# Nanobody design against a tail assembly protein

A methionine lies in the middle of the helical site on this tail assembly protein, with leucines to one side and an asparagine and two aspartates to the other.

Target sequence: MSVVVIQSNNIIPIDFGQFELQFQISDDNLVKREEHLNAVMDVGDKAKELKDSESLPLVKEVCQKAFDDLFGPEAFEKVYALSGNSAMETASMLLQALNGVIIEYRKRVEASNDSFTKYLK

Starting nanobody: EVQLVESGGGLVQAGGSLRLSCAASGSFGDNSLNRWYRQAPGKQRELVASITLLGITKYVDSVKGRFTISRDNAENTLYLQMNSLKPEDTAVYYCWDFSFGPGLGDYWGQGTQVTVSS

Modelled complex:
Amino acid sequence: MSVVVIQSNNIIPIDFGQFELQFQISDDNLVKREEHLNAVMDVGDKAKELKDSESLPLVKEVCQKAFDDLFGPEAFEKVYALSGNSAMETASMLLQALNGVIIEYRKRVEASNDSFTKYLK
Amino acid sequence: EVQLVESGGGLVQAGGSLRLSCAASGSFGDNSLNRWYRQAPGKQRELVASITLLGITKYVDSVKGRFTISRDNAENTLYLQMNSLKPEDTAVYYCWDFSFGPGLGDYWGQGTQVTVSS
Repeated sequence: MSVVVIQSNNIIPIDFGQFELQFQISDDNLVKREEHLNAVMDVGDKAKELKDSESLPLVKEVCQKAFDDLFGPEAFEKVYALSGNSAMETASMLLQALNGVIIEYRKRVEASNDSFTKYLK
Repeated sequence: EVQLVESGGGLVQAGGSLRLSCAASGSFGDNSLNRWYRQAPGKQRELVASITLLGITKYVDSVKGRFTISRDNAENTLYLQMNSLKPEDTAVYYCWDFSFGPGLGDYWGQGTQVTVSS
């Protein structure tokens, strides 16, 4: 006789309007998200000291690394194209996605904790 | 709109300690990244410390081992504990919050002066 374990939904969909990307919930990906958020902000600080011709490639590069690492290959290509090939608009959409991911993750954790607490009595 | 108010600055002798606080009018619970920046006279504003929602911290090399960033989400307060202060730590210290409100943006406090005398 076996014990049945029910797996929680580990996918957070991110709606870009014309397409959807998916964030897979895992310890590694949650840590990567925070590392990429820090990297984007670090590039933003550096960009304030640079001309656009120097800063835009750096912004593009950090966004590509983040999207492809967190949402899979070709993720950056899709979002960059949607943005009209704008590094700054792509960065804005990246930051919105990173925020949406953690907000949704925390909502799911809170719901799970409420269920767990209910069973502990 | 998030408003940030720093406190805890002041005049202190080298080797002393200060604890800076940053009270937020909104909740830090939804914010993913908080930082302290500082700006010394005649210099550009620089990152001092950063803390993520999951508690990952980062520090500029000159303060590692001396400064500690922390956040109390229940009190909506960001802290910077500053130990072994040096004259070169003299600056205006700014609290920073990345907010995802009705527009993507960051918010800055008004700053608190820290002066370290030799």

Residues are numbered sequentially along each chain, without an antibody scheme. All structures and changes in binding came from computation, and none was measured.

At the start, binder L33, W96 and F98 surrounded that methionine, target M41. CDR2 lay near target E34, while CDR3 reached across to target L95, Q96 and N99. Each variant was compared with the parent sequence, the best design up to that point.

1. S50->K in CDR2 was predicted to weaken binding sharply. The serine had hydrogen-bonded to target N38, and with lysine the nanobody could not be placed reliably. A long, charged side chain probably did not fit where a small hydroxyl had served.

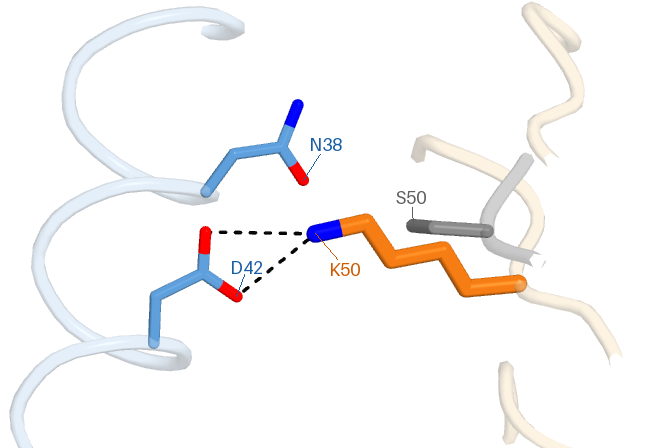
S50->K beside target N38 and D42, with the old side chain gray, the new one orange and target residues blue. Here and below, any dashes link polar atoms that lie close in one sampled model; a bond that most other predictions lack is treated as absent in the text.

2. With W96->E/F100->M in CDR3, the nanobody was expected to be a much weaker binder. The tryptophan had rested on target M41 and the phenylalanine on target L95 and N99. No convincing complex emerged, perhaps because charge replaced hydrophobic cover, though either mutation could have been responsible.

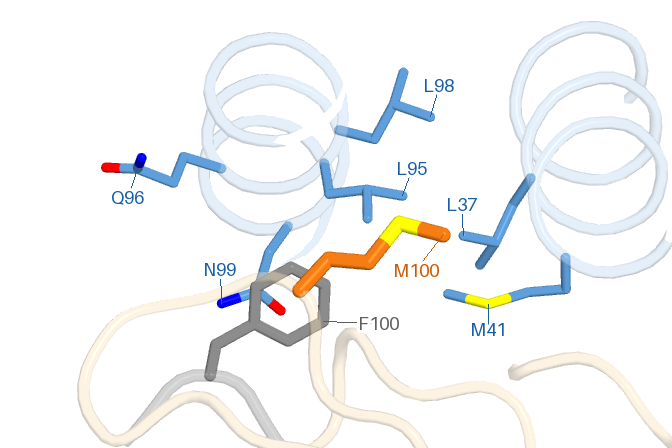
F100->M overlaid on the parent pose, near target L95, Q96 and N99.

3. The CDR2 variant T52->N was predicted to bind far more weakly. Threonine had both hydrogen-bonded to target E34 and packed against it. Asparagine left the binding mode uncertain, suggesting that its amide could not reproduce that geometry.

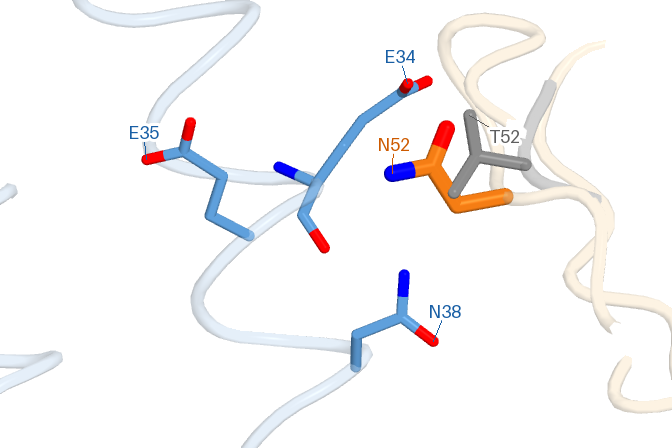
T52->N overlaid on the parent pose, near target E34, E35 and N38.

4. R35->L in CDR1 was predicted to weaken binding greatly. Arginine had formed salt bridges with target D42 and D45 and a hydrogen bond to target N38. Leucine can supply neither kind of interaction, which probably explained the lack of a dependable pose.

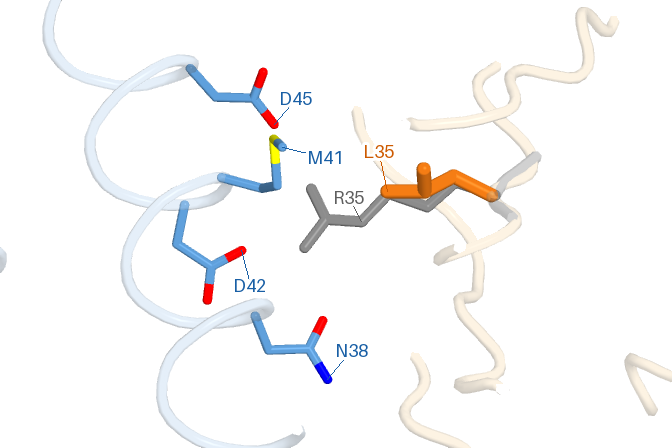
R35->L on the parent pose, facing target N38, D42 and D45.

5. The CDR2 variant I56->L was predicted to bind more tightly. Packing moved from target V31 and E34 to E34 and E35, while binder L53 lost target R106 and binder F100 lost target L95. Leucine's branching may have suited the helix, but the contacts did not clearly explain the gain. This became the parent sequence.

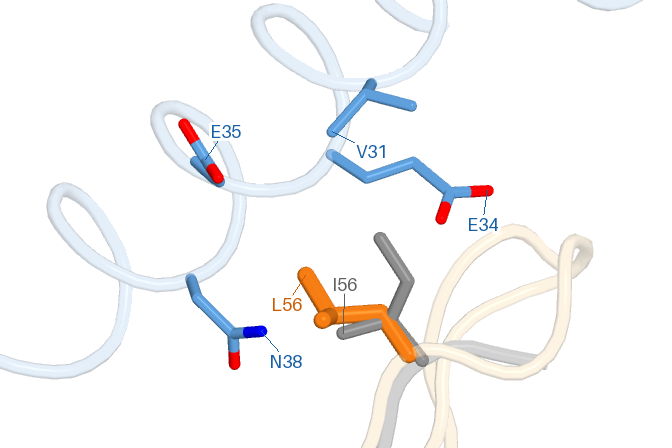
I56->L beside target V31, E34 and E35.

6. L33->F/T52->S/L104->I was expected to give a far weaker binder. In the parent sequence, these positions had met target L37 and M41, E34, and L95 and Q96, respectively. Losing threonine's methyl group may have mattered, but no reliable structure resulted and the mutations could not be judged separately.

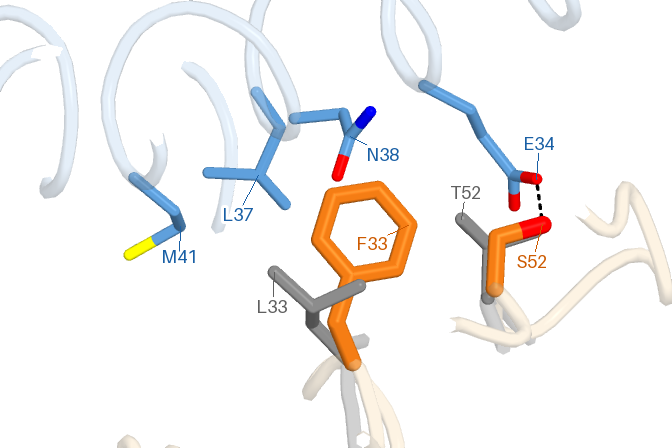
L33->F/T52->S with target E34, L37, N38 and M41.

7. L54->N/W96->V/L104->Q was predicted to weaken binding severely. Binder L54 had lain against target L30 and E34, the tryptophan against target M41, and binder L104 against target L95 and Q96. Making all three smaller or more polar plausibly removed too much hydrophobic surface, and the complex was left unresolved.

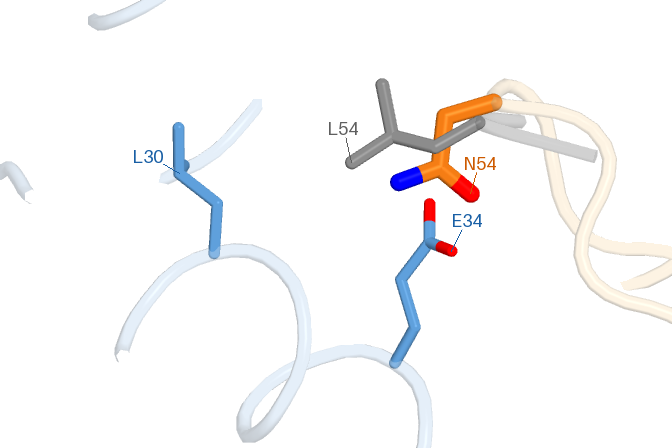
L54->N overlaid on the parent pose, near target L30 and E34.

8. With R35->Y, the nanobody was predicted to bind much more weakly. Tyrosine can donate a hydrogen bond, yet it gave no credible pose. As with leucine, the likely cost was the positive charge that had paired with target D42 and D45.

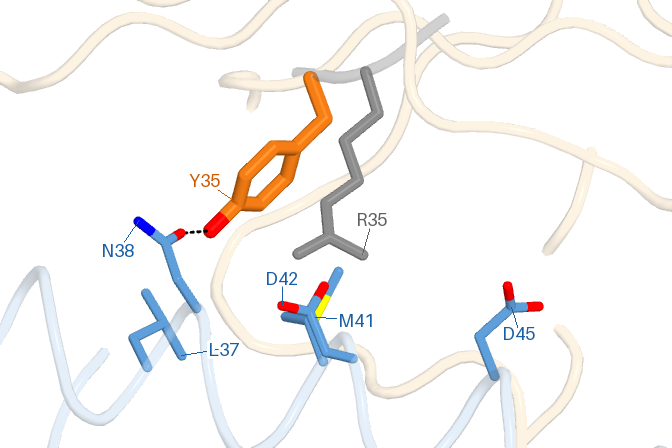
R35->Y facing target N38, D42 and D45.

9. L33->F/K58->R left predicted binding about the same. Phenylalanine kept target L37 and M41, arginine kept the salt bridge to target D42, and both added packing on target N38. Binder D30 and N31 gained contacts, while binder L56 and L104 lost some, perhaps cancelling the benefit. The parent sequence was retained.

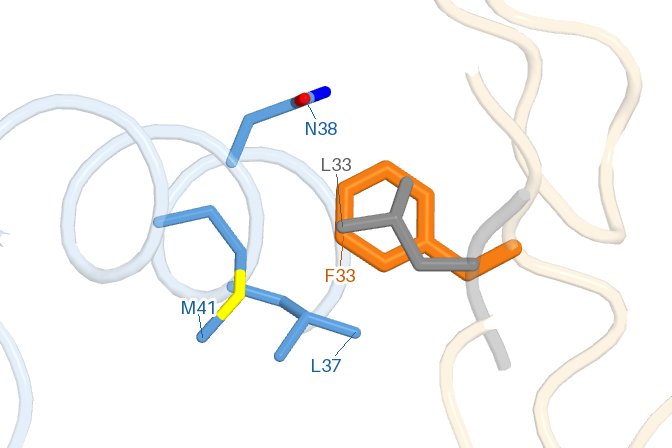
L33->F beside target L37, N38 and M41.

10. L53->R in CDR2 was expected to make a much weaker binder. Leucine had touched the hydrophobic target I102, and the new side chain's contacts could not be established. Repulsion from nearby target R106 was a possible cause.

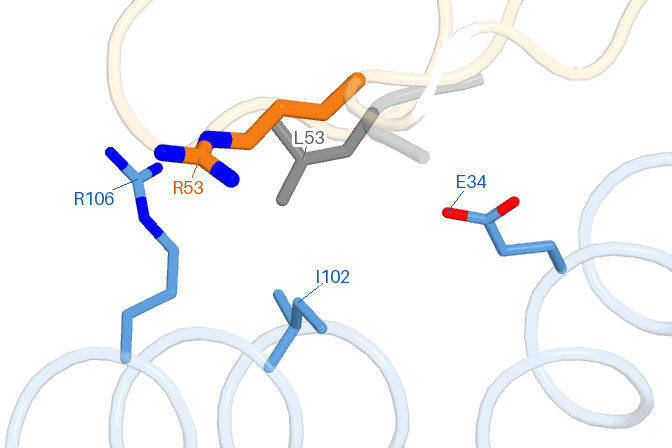
L53->R on the parent pose, near target E34, I102 and R106.

11. K58->L was predicted to weaken binding markedly. It removed the charge that had paired with target D42, and no trustworthy complex remained. That salt bridge therefore appeared important, even with binder R35 available to the same aspartate.

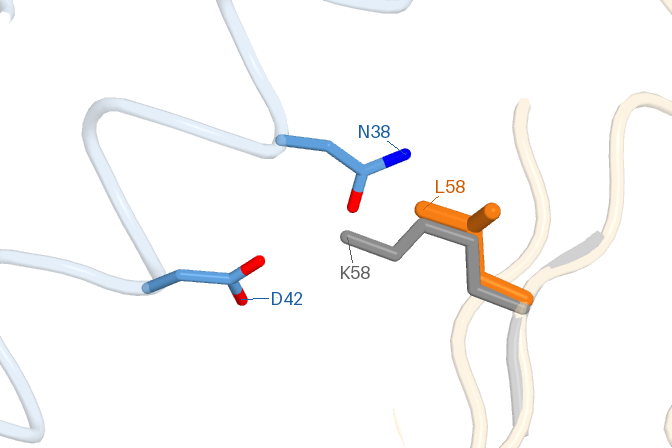
K58->L overlaid on the parent pose, near target N38 and D42.

12. The F98->D variant was predicted to bind far more weakly. The ring had covered target M41, whereas aspartate only grazed target L37. The nanobody shifted, separating binder F100 from target N99 and binder L104 from target L95. A carboxylate was probably costly to bury in this hydrophobic patch.

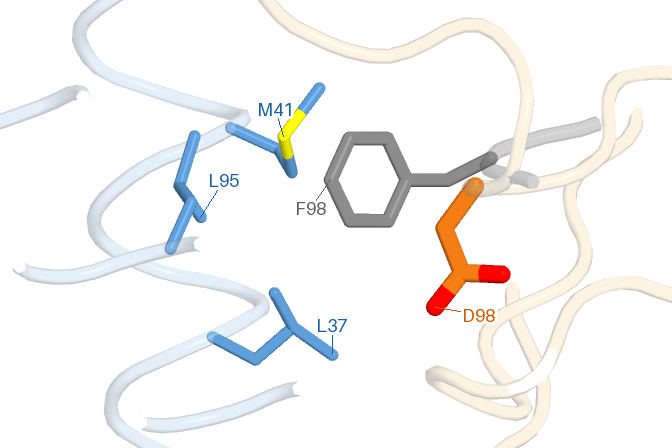
F98->D among target L37, M41 and L95.

13. K58->R/F98->L was expected to yield a much weaker binder. The original residues had engaged target D42 and M41, respectively, and their replacements could not be located with confidence. Arginine had been tolerated in variant 9, which cast suspicion on the lost ring, although that variant also carried L33->F.

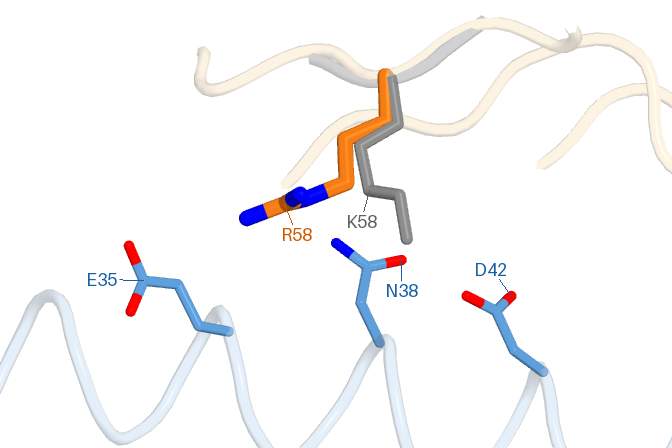
K58->R on the parent pose, near target E35, N38 and D42.

14. L33->S/L53->V was predicted to weaken binding substantially. The leucines had covered target L37 and M41 from CDR1 and target I102 from CDR2. No clear binding mode emerged; the shorter side chains may have fallen short of either patch or both.

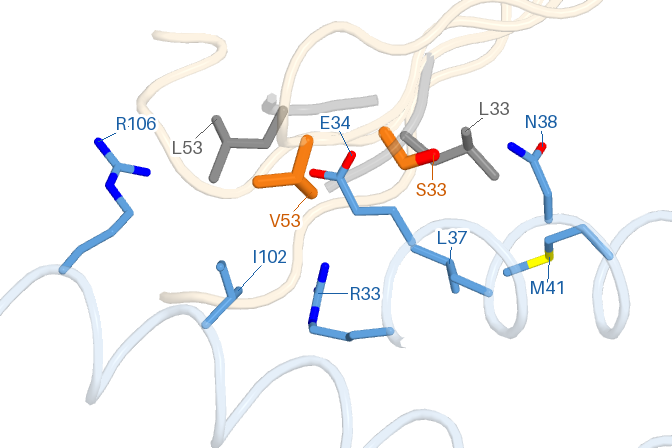
L33->S/L53->V on the parent pose, near target L37, M41 and I102.

15. L53->Y/D106->E was predicted to strengthen binding. Tyrosine kept target I102, added target Y105 and R106, and made a backbone hydrogen bond to target E34. Where aspartate had lacked a steady contact, the longer glutamate reached target K48 for a salt bridge, despite approaching the like-charged target D45. Binder D30, L54 and F100 gained contacts, while binder L56 and L104 lost some. Either mutation could have driven the gain, and both entered the parent sequence.

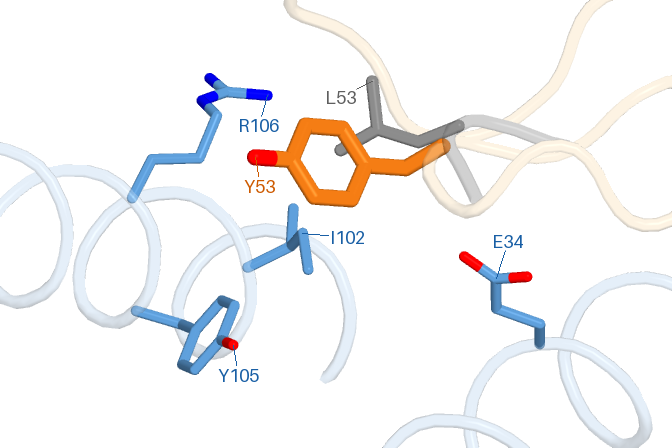
L53->Y with target E34, I102, Y105 and R106.

16. With N31->D/T52->H, the nanobody was predicted to bind much more weakly. The asparagine had only brushed target R106, whereas the threonine had hydrogen-bonded to target E34. Disrupting that bond seemed the likelier cause, though no reliable structure was available to check it.

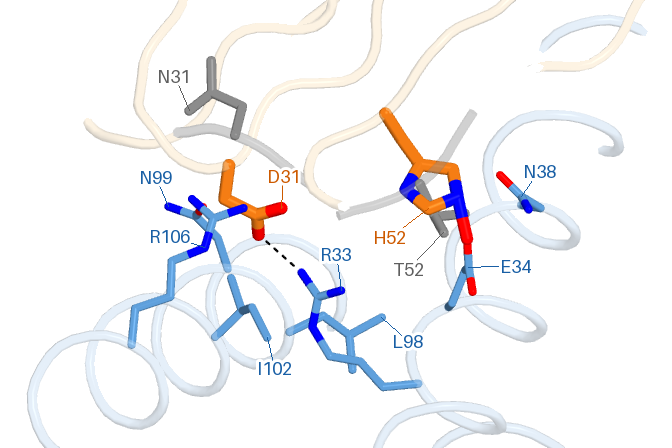
N31->D/T52->H near target R33, E34, N99 and R106.

17. L33->F/F98->L/L104->I was expected to produce a stronger binder. Binder F33 added target N38 to L37 and M41, while binder L98 gave up the ring's packing and only skimmed target L37 and M41. Isoleucine settled against target S92, L95 and Q96, where leucine had scarcely reached S92. Binder N31 gained hydrogen bonds to target R33 and N99 as binder S32 lost its bond to R33. The new ring may have compensated for the lost one, which would fit variant 13. All three mutations were carried forward.

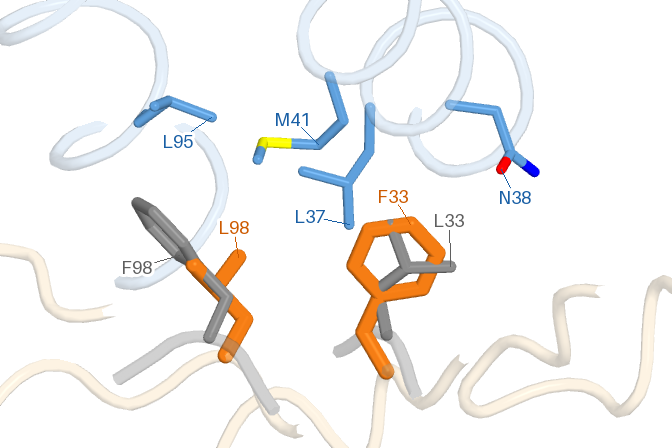
L33->F/F98->L among target L37, N38, M41 and L95.

18. T52->F was predicted to weaken binding. The ring lay against target E34 and N38 but lacked threonine's hydrogen bond. Binder S50 also lost its bond to target N38, and binder K58 its salt bridge to target D42, suggesting that the ring disturbed the surrounding polar network.

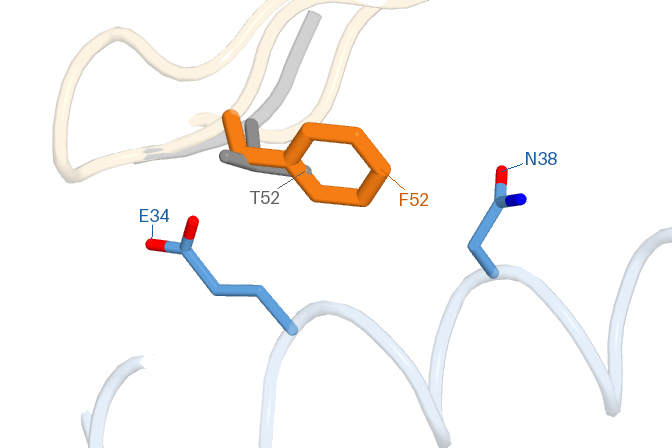
T52->F beside target E34 and N38.

19. The D30->L/F100->Y variant was predicted to bind more weakly. Aspartate had contacted target I103 and made a backbone hydrogen bond to target R106, which leucine hardly reached. Tyrosine kept target N99 but traded L95 for I103. Binder N31 lost both hydrogen bonds and binder R71 approached the like-charged target R106, losses that a new bond from binder S32 to target N99 apparently did not offset. Neither mutation was tested alone.

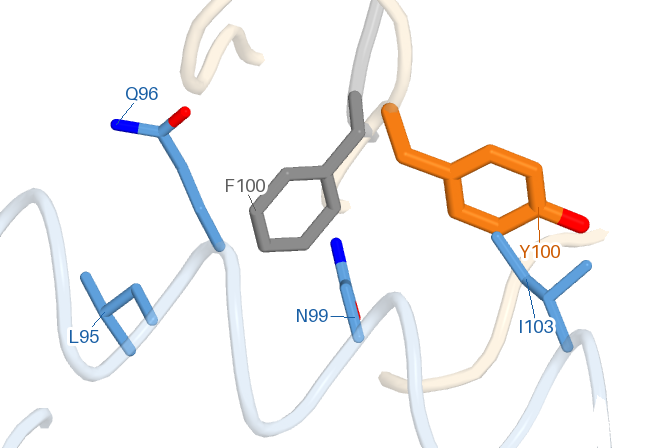
F100->Y near target L95, N99 and I103.

The best design was variant 17, which carried L33->F/L53->Y/I56->L/F98->L/L104->I/D106->E and was predicted to bind far more tightly than the starting nanobody, with a confidently modelled interface.

Final sequence: EVQLVESGGGLVQAGGSLRLSCAASGSFGDNSFNRWYRQAPGKQRELVASITYLGLTKYVDSVKGRFTISRDNAENTLYLQMNSLKPEDTAVYYCWDLSFGPGIGEYWGQGTQVTVSS

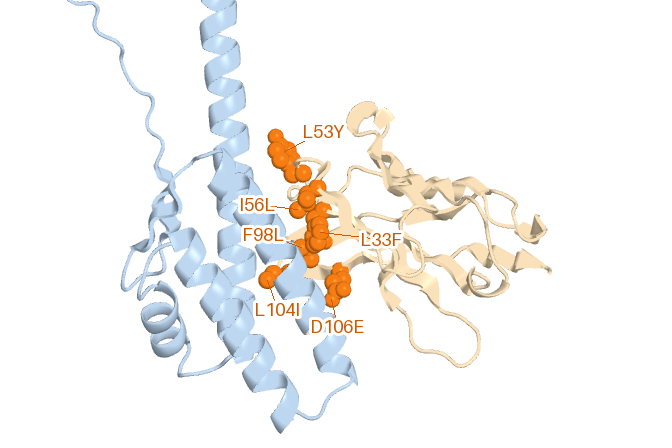
The final complex, with the target pale blue, the binder pale orange and mutated side chains as orange spheres.

The predictions favored hydrophobic cover over target L37 and M41, supplied by binder F33 and W96; leucine at binder position 98 succeeded only in the company of F33 and I104. On the neighboring helix, they favored aromatic binder Y53 against target I102 and R106, with binder F100 and I104 around target L95.

The polar side favored positive charges at binder positions 35 and 58 for target D42, with R35 also reaching target D45. It also favored small hydroxyl side chains, binder S50 for target N38 and binder T52 for target E34, and accommodated binder E106 beside target K48. The changes to avoid, on these predictions, were removing either positive charge, replacing binder T52, introducing charge at binder positions 50, 53 or 98, and thinning the hydrophobic cover around target M41.